The binder covers a surface of a DUF4189 domain-containing protein from Hyphomicrobiales that is built mostly of strands and carries exposed aromatic and aliphatic side chains. The starting design, a 68-residue minibinder, lays a helix and a strand against it.

Target sequence: MRHLAVALPLLWLADATAPAVKPRILAGPEIIAAFEGKTVAGAYADGLAVKETYAVGGAITYWDPRGEDTGNWSVMNNLFCTFYSSMAGGCFRVVQVSANCFDYYAMTTSPEEALNPTGKSAYTARASVQGMASTCPDELQA

Starting design: MPAEPDENGAAFEIEVGDSVFYVEYDPESGAISSLDNTADLTAEEFAEFVRKLLERIEAIEEEYEARQ

Structure prediction before any mutation:
Amino acid sequence: MRHLAVALPLLWLADATAPAVKPRILAGPEIIAAFEGKTVAGAYADGLAVKETYAVGGAITYWDPRGEDTGNWSVMNNLFCTFYSSMAGGCFRVVQVSANCFDYYAMTTSPEEALNPTGKSAYTARASVQGMASTCPDELQA
Amino acid sequence: MPAEPDENGAAFEIEVGDSVFYVEYDPESGAISSLDNTADLTAEEFAEFVRKLLERIEAIEEEYEARQ
Repeated sequence: MRHLAVALPLLWLADATAPAVKPRILAGPEIIAAFEGKTVAGAYADGLAVKETYAVGGAITYWDPRGEDTGNWSVMNNLFCTFYSSMAGGCFRVVQVSANCFDYYAMTTSPEEALNPTGKSAYTARASVQGMASTCPDELQA
Repeated sequence: MPAEPDENGAAFEIEVGDSVFYVEYDPESGAISSLDNTADLTAEEFAEFVRKLLERIEAIEEEYEARQ
């Protein structure tokens, strides 16, 4: 009776492996759907708090504990590009790590590294869209 | 938030409309600095700026990787 495969079928178990165990790199249209007209809040990899609003039409309002700035955003080639009046900018791969959690990787980070970061926190910042509960892994452990 | 590019950065100009933007790009960090204000660009002009910028960066990245 060793092949009682009995336990098997019933155990589609938590096939809800659907848990977004694997981060996803957003394509350009998905970045727009996630961020356009929204405010995101989170922190840089070193823990400094940050908040940005990405207005329809391409304007940015930026805040951190030291003050605010303004800028422009555009989505091009599946990259999220942000520029500011008084700070350096960049183009980023956006990785959705959970339903409401997004990591920004500088474009110099390969897609493979962005999906499977090794060792150090390679992202520039991690943020969630305001108006919804954050699902970022580290925010619940503070 | 990005650090300013250093001696390893590339510098170039991008023309959009009647404006010229002096840009520095650091291929190690990905930081991009513009000394000129992009805020006066329309959304369409800013998209063109970004398009030209990414074309130049792609060429720089290919050269940088060839040096590795």

All structures here, and all gains, losses and ties, are computed rather than measured. Each step alters the baseline, the best design so far.

## Step 1: position 3

What does A3L do in the binder's N-terminal loop?

Prediction: Affinity is expected to rise sharply. A3 has no stable contact, whereas L3 packs against target F92, A106 and T124 and forms a backbone hydrogen bond with A88. Binder M1 also gains contact with target V50 and E52. The longer side chain probably anchors the loop in a hydrophobic patch that alanine cannot reach. A3L is carried forward.

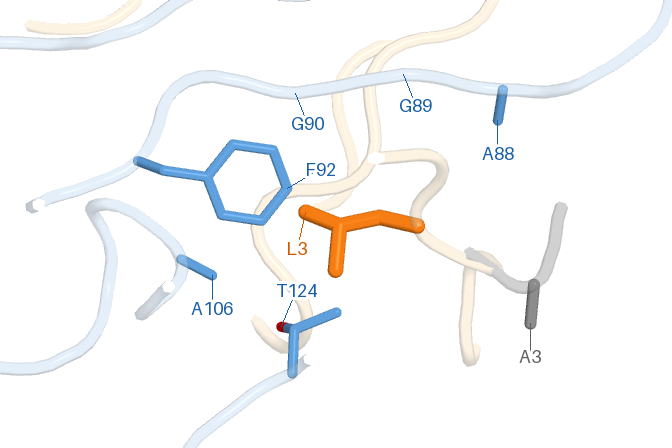
A3L, with the old binder laid onto the new pose, the old side chain gray, the new one orange, and target residues including A88, F92, A106 and T124 blue. Only one of the repeated predictions is pictured each time, with dashes for its possible hydrogen bonds; the description keeps to bonds found in a majority of the models.

## Step 2: positions 1 and 3

How does the same loop respond to M1F/L3P?

Prediction: The variant scores far below the baseline. Neither new residue holds the target, so M1's hydrogen bonds to target E52, T82 and Y84 disappear along with all of L3's contacts. Proline restricts the backbone and lacks an amide hydrogen, which may dislodge the loop, but either substitution could be responsible.

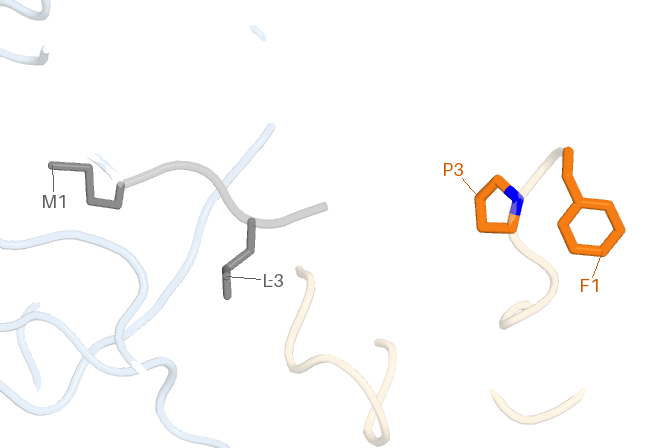
M1F/L3P, with the old binder laid onto the new pose.

## Step 3: position 1

What if the binder begins with proline, through M1P?

Prediction: Modelled binding is essentially unchanged. P1 gives up target V50 and E52 but keeps the backbone hydrogen bonds to T82 and Y84 and the packing against F92, Y104 and A125. Its compact ring seems an adequate stand-in for methionine. The baseline keeps M1.

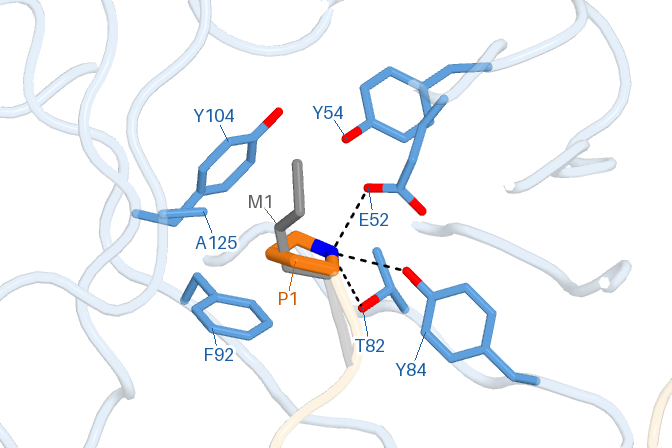
M1P among target residues including T82, Y84, F92 and Y104.

## Step 4: positions 25 and 28

What follows from Y25F/E28D, in the binder's second strand and the adjoining loop?

Prediction: The pair performs like the baseline in silico. Without the hydroxyl, F25 settles against target T108, while D28 only grazes it, as E28 does. Binder N37 gains a hydrogen bond to target S85. These additions appear peripheral, and the pair is not kept.

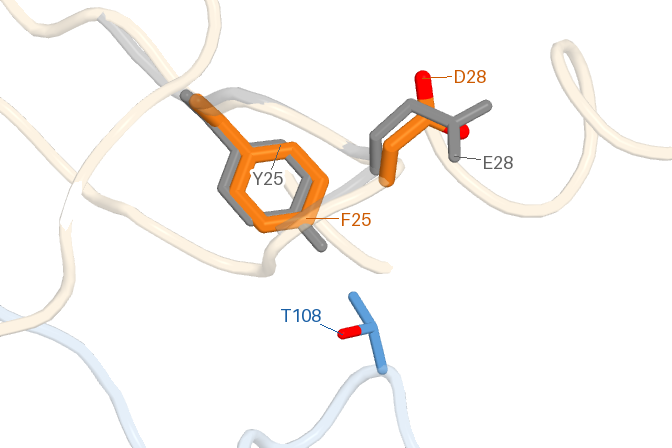
Y25F/E28D beside target T108.

## Step 5: position 3

What happens when L3K puts a charge in the binder's N-terminal loop?

Prediction: Computed affinity falls steeply. K3 retains neither the packing against target F92, A106 and T124 nor the backbone bond to A88. Lysine is long enough, but burying its charge in this largely nonpolar patch is probably too costly.

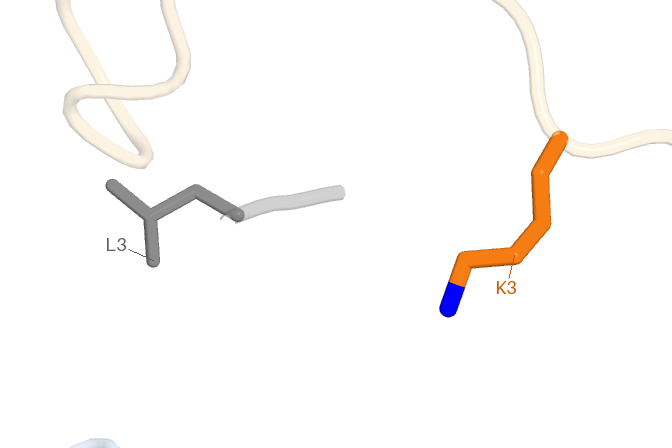
L3K, with the old binder laid onto the new pose.

## Step 6: positions 1 and 46

How does M1P/F46R, which alters both the binder's terminus and its helix, compare?

Prediction: It outperforms the baseline in silico. P1 behaves as in step 3. F46 lies against target N72, W73, S74 and F83, but R46 keeps only N72. Binder L3 shifts from target A106 to G90, binder V50 moves from target C81 to F83, and binder T38 loses its hydrogen bond to target N72.

Since M1P alone is neutral, the gain seems to need F46R, at least alongside P1. Arginine may suit a partly exposed position, but the contacts offer no clear explanation. Both substitutions join the baseline.

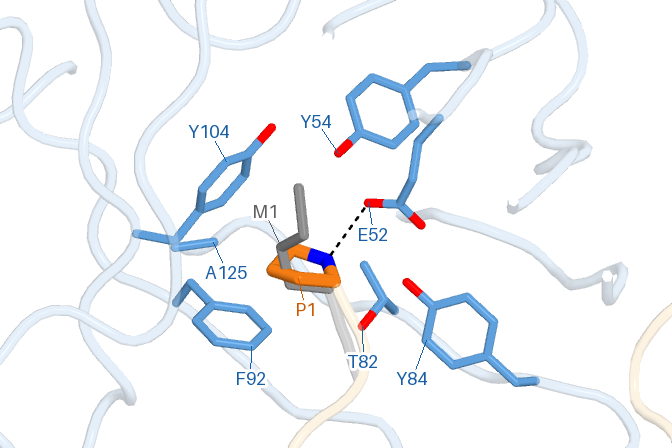
M1P, one of the pair, with target residues including T82, Y84, F92 and A125.

## Step 7: positions 3 and 46

What is the effect of L3S/R46K on the binder?

Prediction: By the model, it is much less likely to bind. S3 merely brushes target A88, losing leucine's backbone bond and its packing against G90 and F92. K46 trades target N72 for a hydrogen bond to the G57 backbone. Given steps 1 and 5, small, polar serine is the likelier cause, although it is not tested alone.

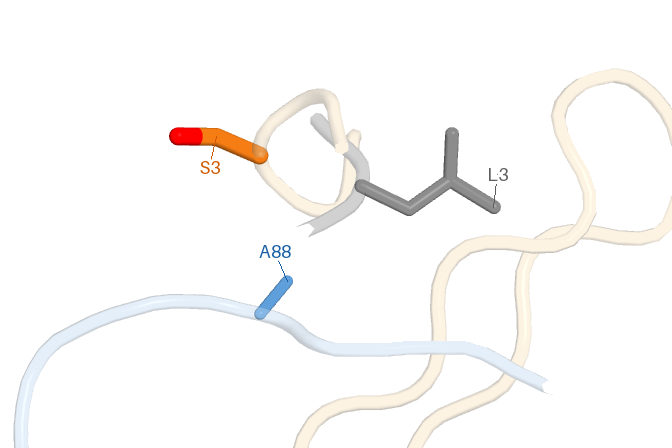
L3S near target A88, with the old binder laid onto the new pose.

## Step 8: position 54

What does L54R do in the binder's helix?

Prediction: Modelled binding is greatly reduced. L54 nestles among target M76, N77, L79, C91 and M107, while arginine reaches only M76 and N77. Binder V50 also loses target F83, and binder R51 loses target M76. A charged group presumably cannot fill this greasy hollow, and so unsettles the neighboring turn of helix.

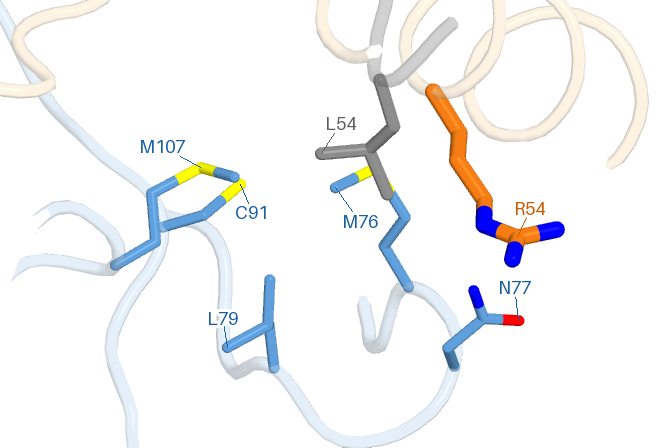
L54R with target M76, N77, L79, C91 and M107.

## Step 9: positions 38 and 58

How does the binder fare with T38L/E58F, which adds hydrophobic groups to a loop and the helix?

Prediction: It scores about level with the baseline. L38 turns a glancing approach to target N72 and F83 into packing, and F58 reaches target L79 and M107, where glutamate makes no lasting contact. However, binder L54 loses M107, so some packing may simply be redistributed. Neither substitution is kept.

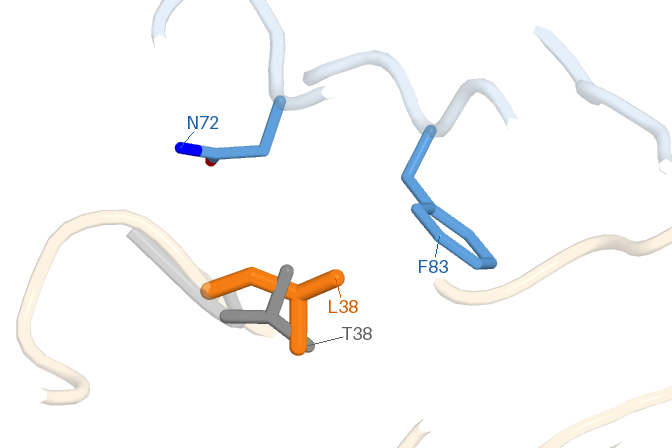
T38L beside target N72 and F83.

## Step 10: position 39

What comes of adding a hydroxyl to a binder loop with A39S?

Prediction: Computed affinity holds steady. Alanine and serine both only skim target N72, so the hydroxyl apparently finds no useful partner. The baseline stands.

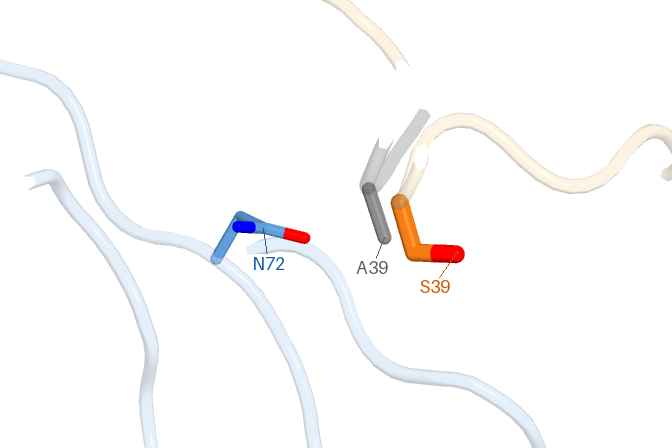
A39S near target N72.

## Step 11: position 2

What happens when P2S removes a ring from the binder's N-terminal loop?

Prediction: The variant is about as likely to bind, by the model. P2 rests against target Y44, Y62, Y84 and M87. S2 keeps Y84 and M87 and forms hydrogen bonds with Y44 and the A88 backbone. Polar contacts plausibly offset the lost aromatic packing. P2 stays.

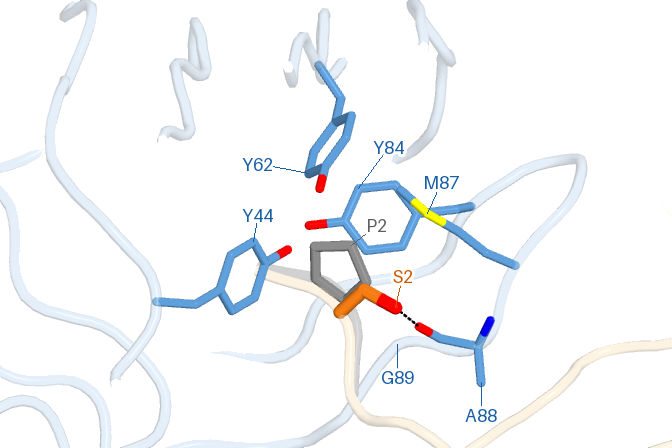
P2S with target residues including Y44, Y62, Y84, M87 and A88.

## Step 12: positions 32 and 39

How does I32V/A39S, in the binder's third strand and a loop, perform?

Prediction: It roughly ties with the baseline in silico. V32 preserves isoleucine's packing against target F83 and G90 and its backbone hydrogen bond to G89, suggesting that the extra carbon is dispensable. S39 again skims target N72. The pair is not adopted.

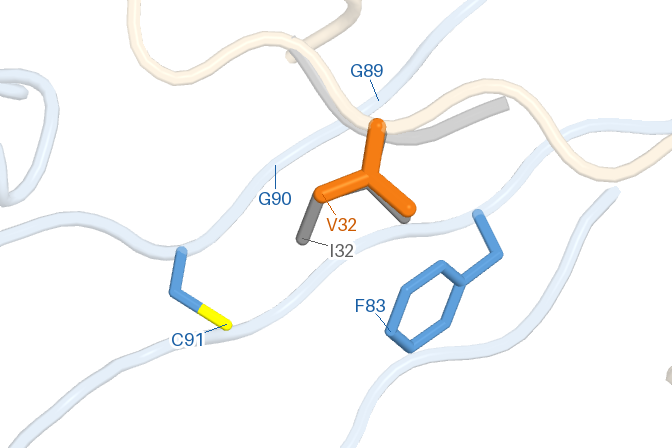
I32V with target F83, G89, G90 and C91.

## Step 13: positions 58 and 65

What does E58F/E65R do toward the end of the binder's helix?

Prediction: Expected affinity hardly moves. Neither glutamate holds the target, whereas F58 meets target L79 and M107 and R65 donates a hydrogen bond to the T108 backbone. Meanwhile binder L54 loses target M107 and binder I32 loses target F83, perhaps cancelling the gains. Both glutamates stay.

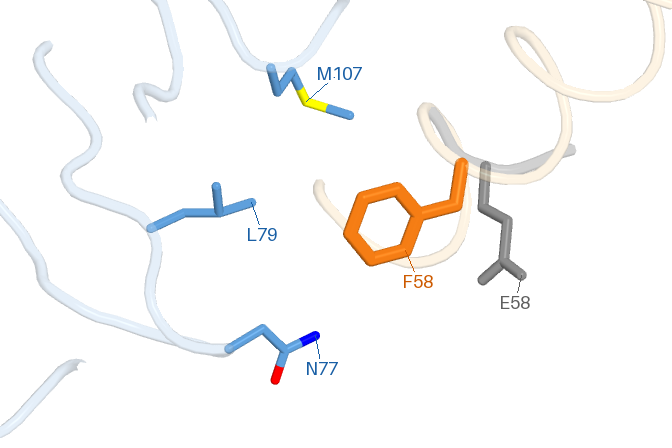
E58F with target N77, L79 and M107.

## Step 14: positions 32 and 65

What if the binder combines I32V/E65R instead?

Prediction: Computed binding is much the same. V32 again keeps target F83, G89 and G90. R65, like glutamate, makes no persistent contact here, so its hydrogen bond in step 13 may be incidental. The baseline is retained.

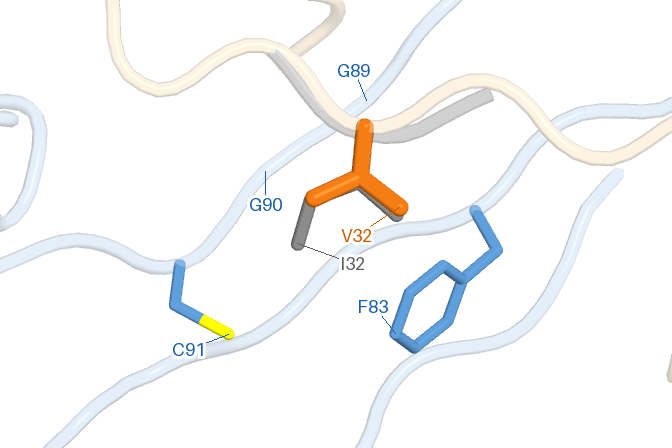
I32V beside target F83, G89, G90 and C91.

## Step 15: position 50

What is the result of V50A in the binder's helix?

Prediction: The design underperforms by a wide margin in silico. Valine packs against target M76 and F83, while alanine scarcely reaches M76. Removing the branched side chain probably leaves a gap beneath the helix.

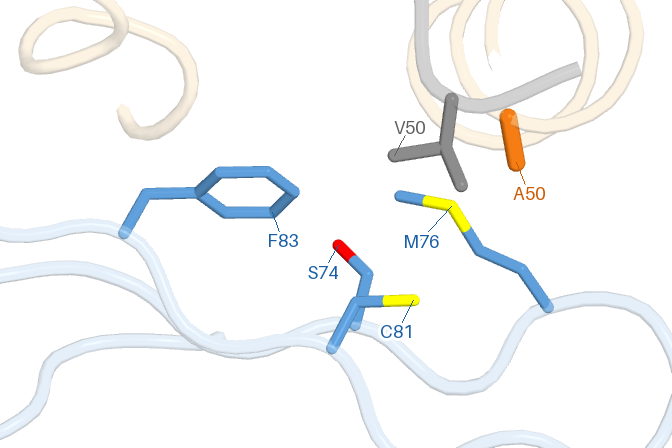
V50A with target S74, M76, C81 and F83.

## Step 16: positions 32 and 50

How does the binder respond to I32V/V50K?

Prediction: Modelled affinity drops sharply. V32 keeps the strand's contacts, but K50 lies against target S74 and M76 and no longer meets F83. Binder R46, F49 and R51 lose target N72, F83 and M76, respectively. Because I32V is tolerated in steps 12 and 14, the likely cause is lysine's charge disturbing the helix's nonpolar face.

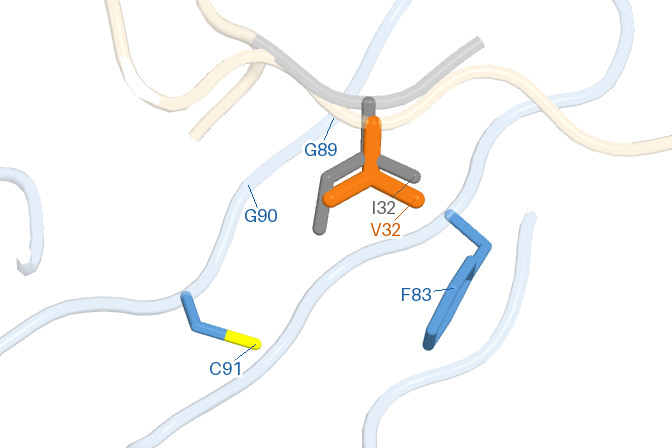
I32V, one of the pair, with target F83, G89, G90 and C91.

## The resulting design

The best design is the baseline from step 6, which carries M1P/A3L/F46R and scores far above the start, with a confidently predicted interface.

Final sequence: PPLEPDENGAAFEIEVGDSVFYVEYDPESGAISSLDNTADLTAEERAEFVRKLLERIEAIEEEYEARQ

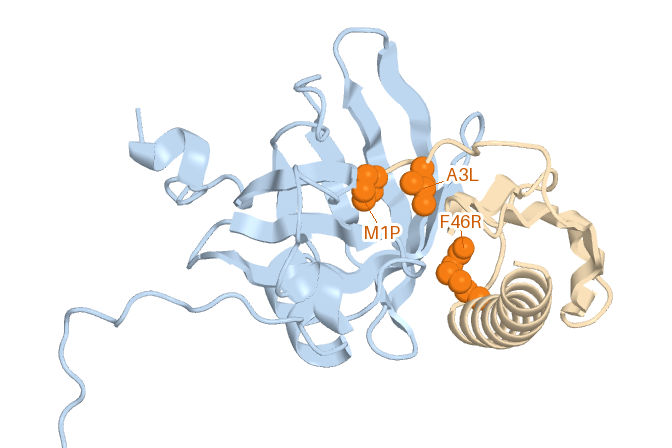
The whole complex, with the target pale blue, the binder pale orange, and the side chains from M1P/A3L/F46R as orange spheres.

The predictions favor a binder anchored through both its N-terminal loop and its helix. In the loop, they favor leucine at position 3, against target F92 and backbone-bonded to A88. Position 1 accepts methionine or proline, and position 2 proline or serine. In the helix, they favor valine at 50 against target M76 and F83, and leucine at 54 among target M76, L79, C91 and M107. Alongside P1, arginine is preferred to phenylalanine at 46. Strand position 32 pairs with target G89 as either isoleucine or valine.

Extra contacts from binder positions 25, 38, 58 and 65 bring no predicted gain in the combinations tried. What the predictions disfavor is charge at positions 3, 50 or 54, and a very small side chain at 3 or 50.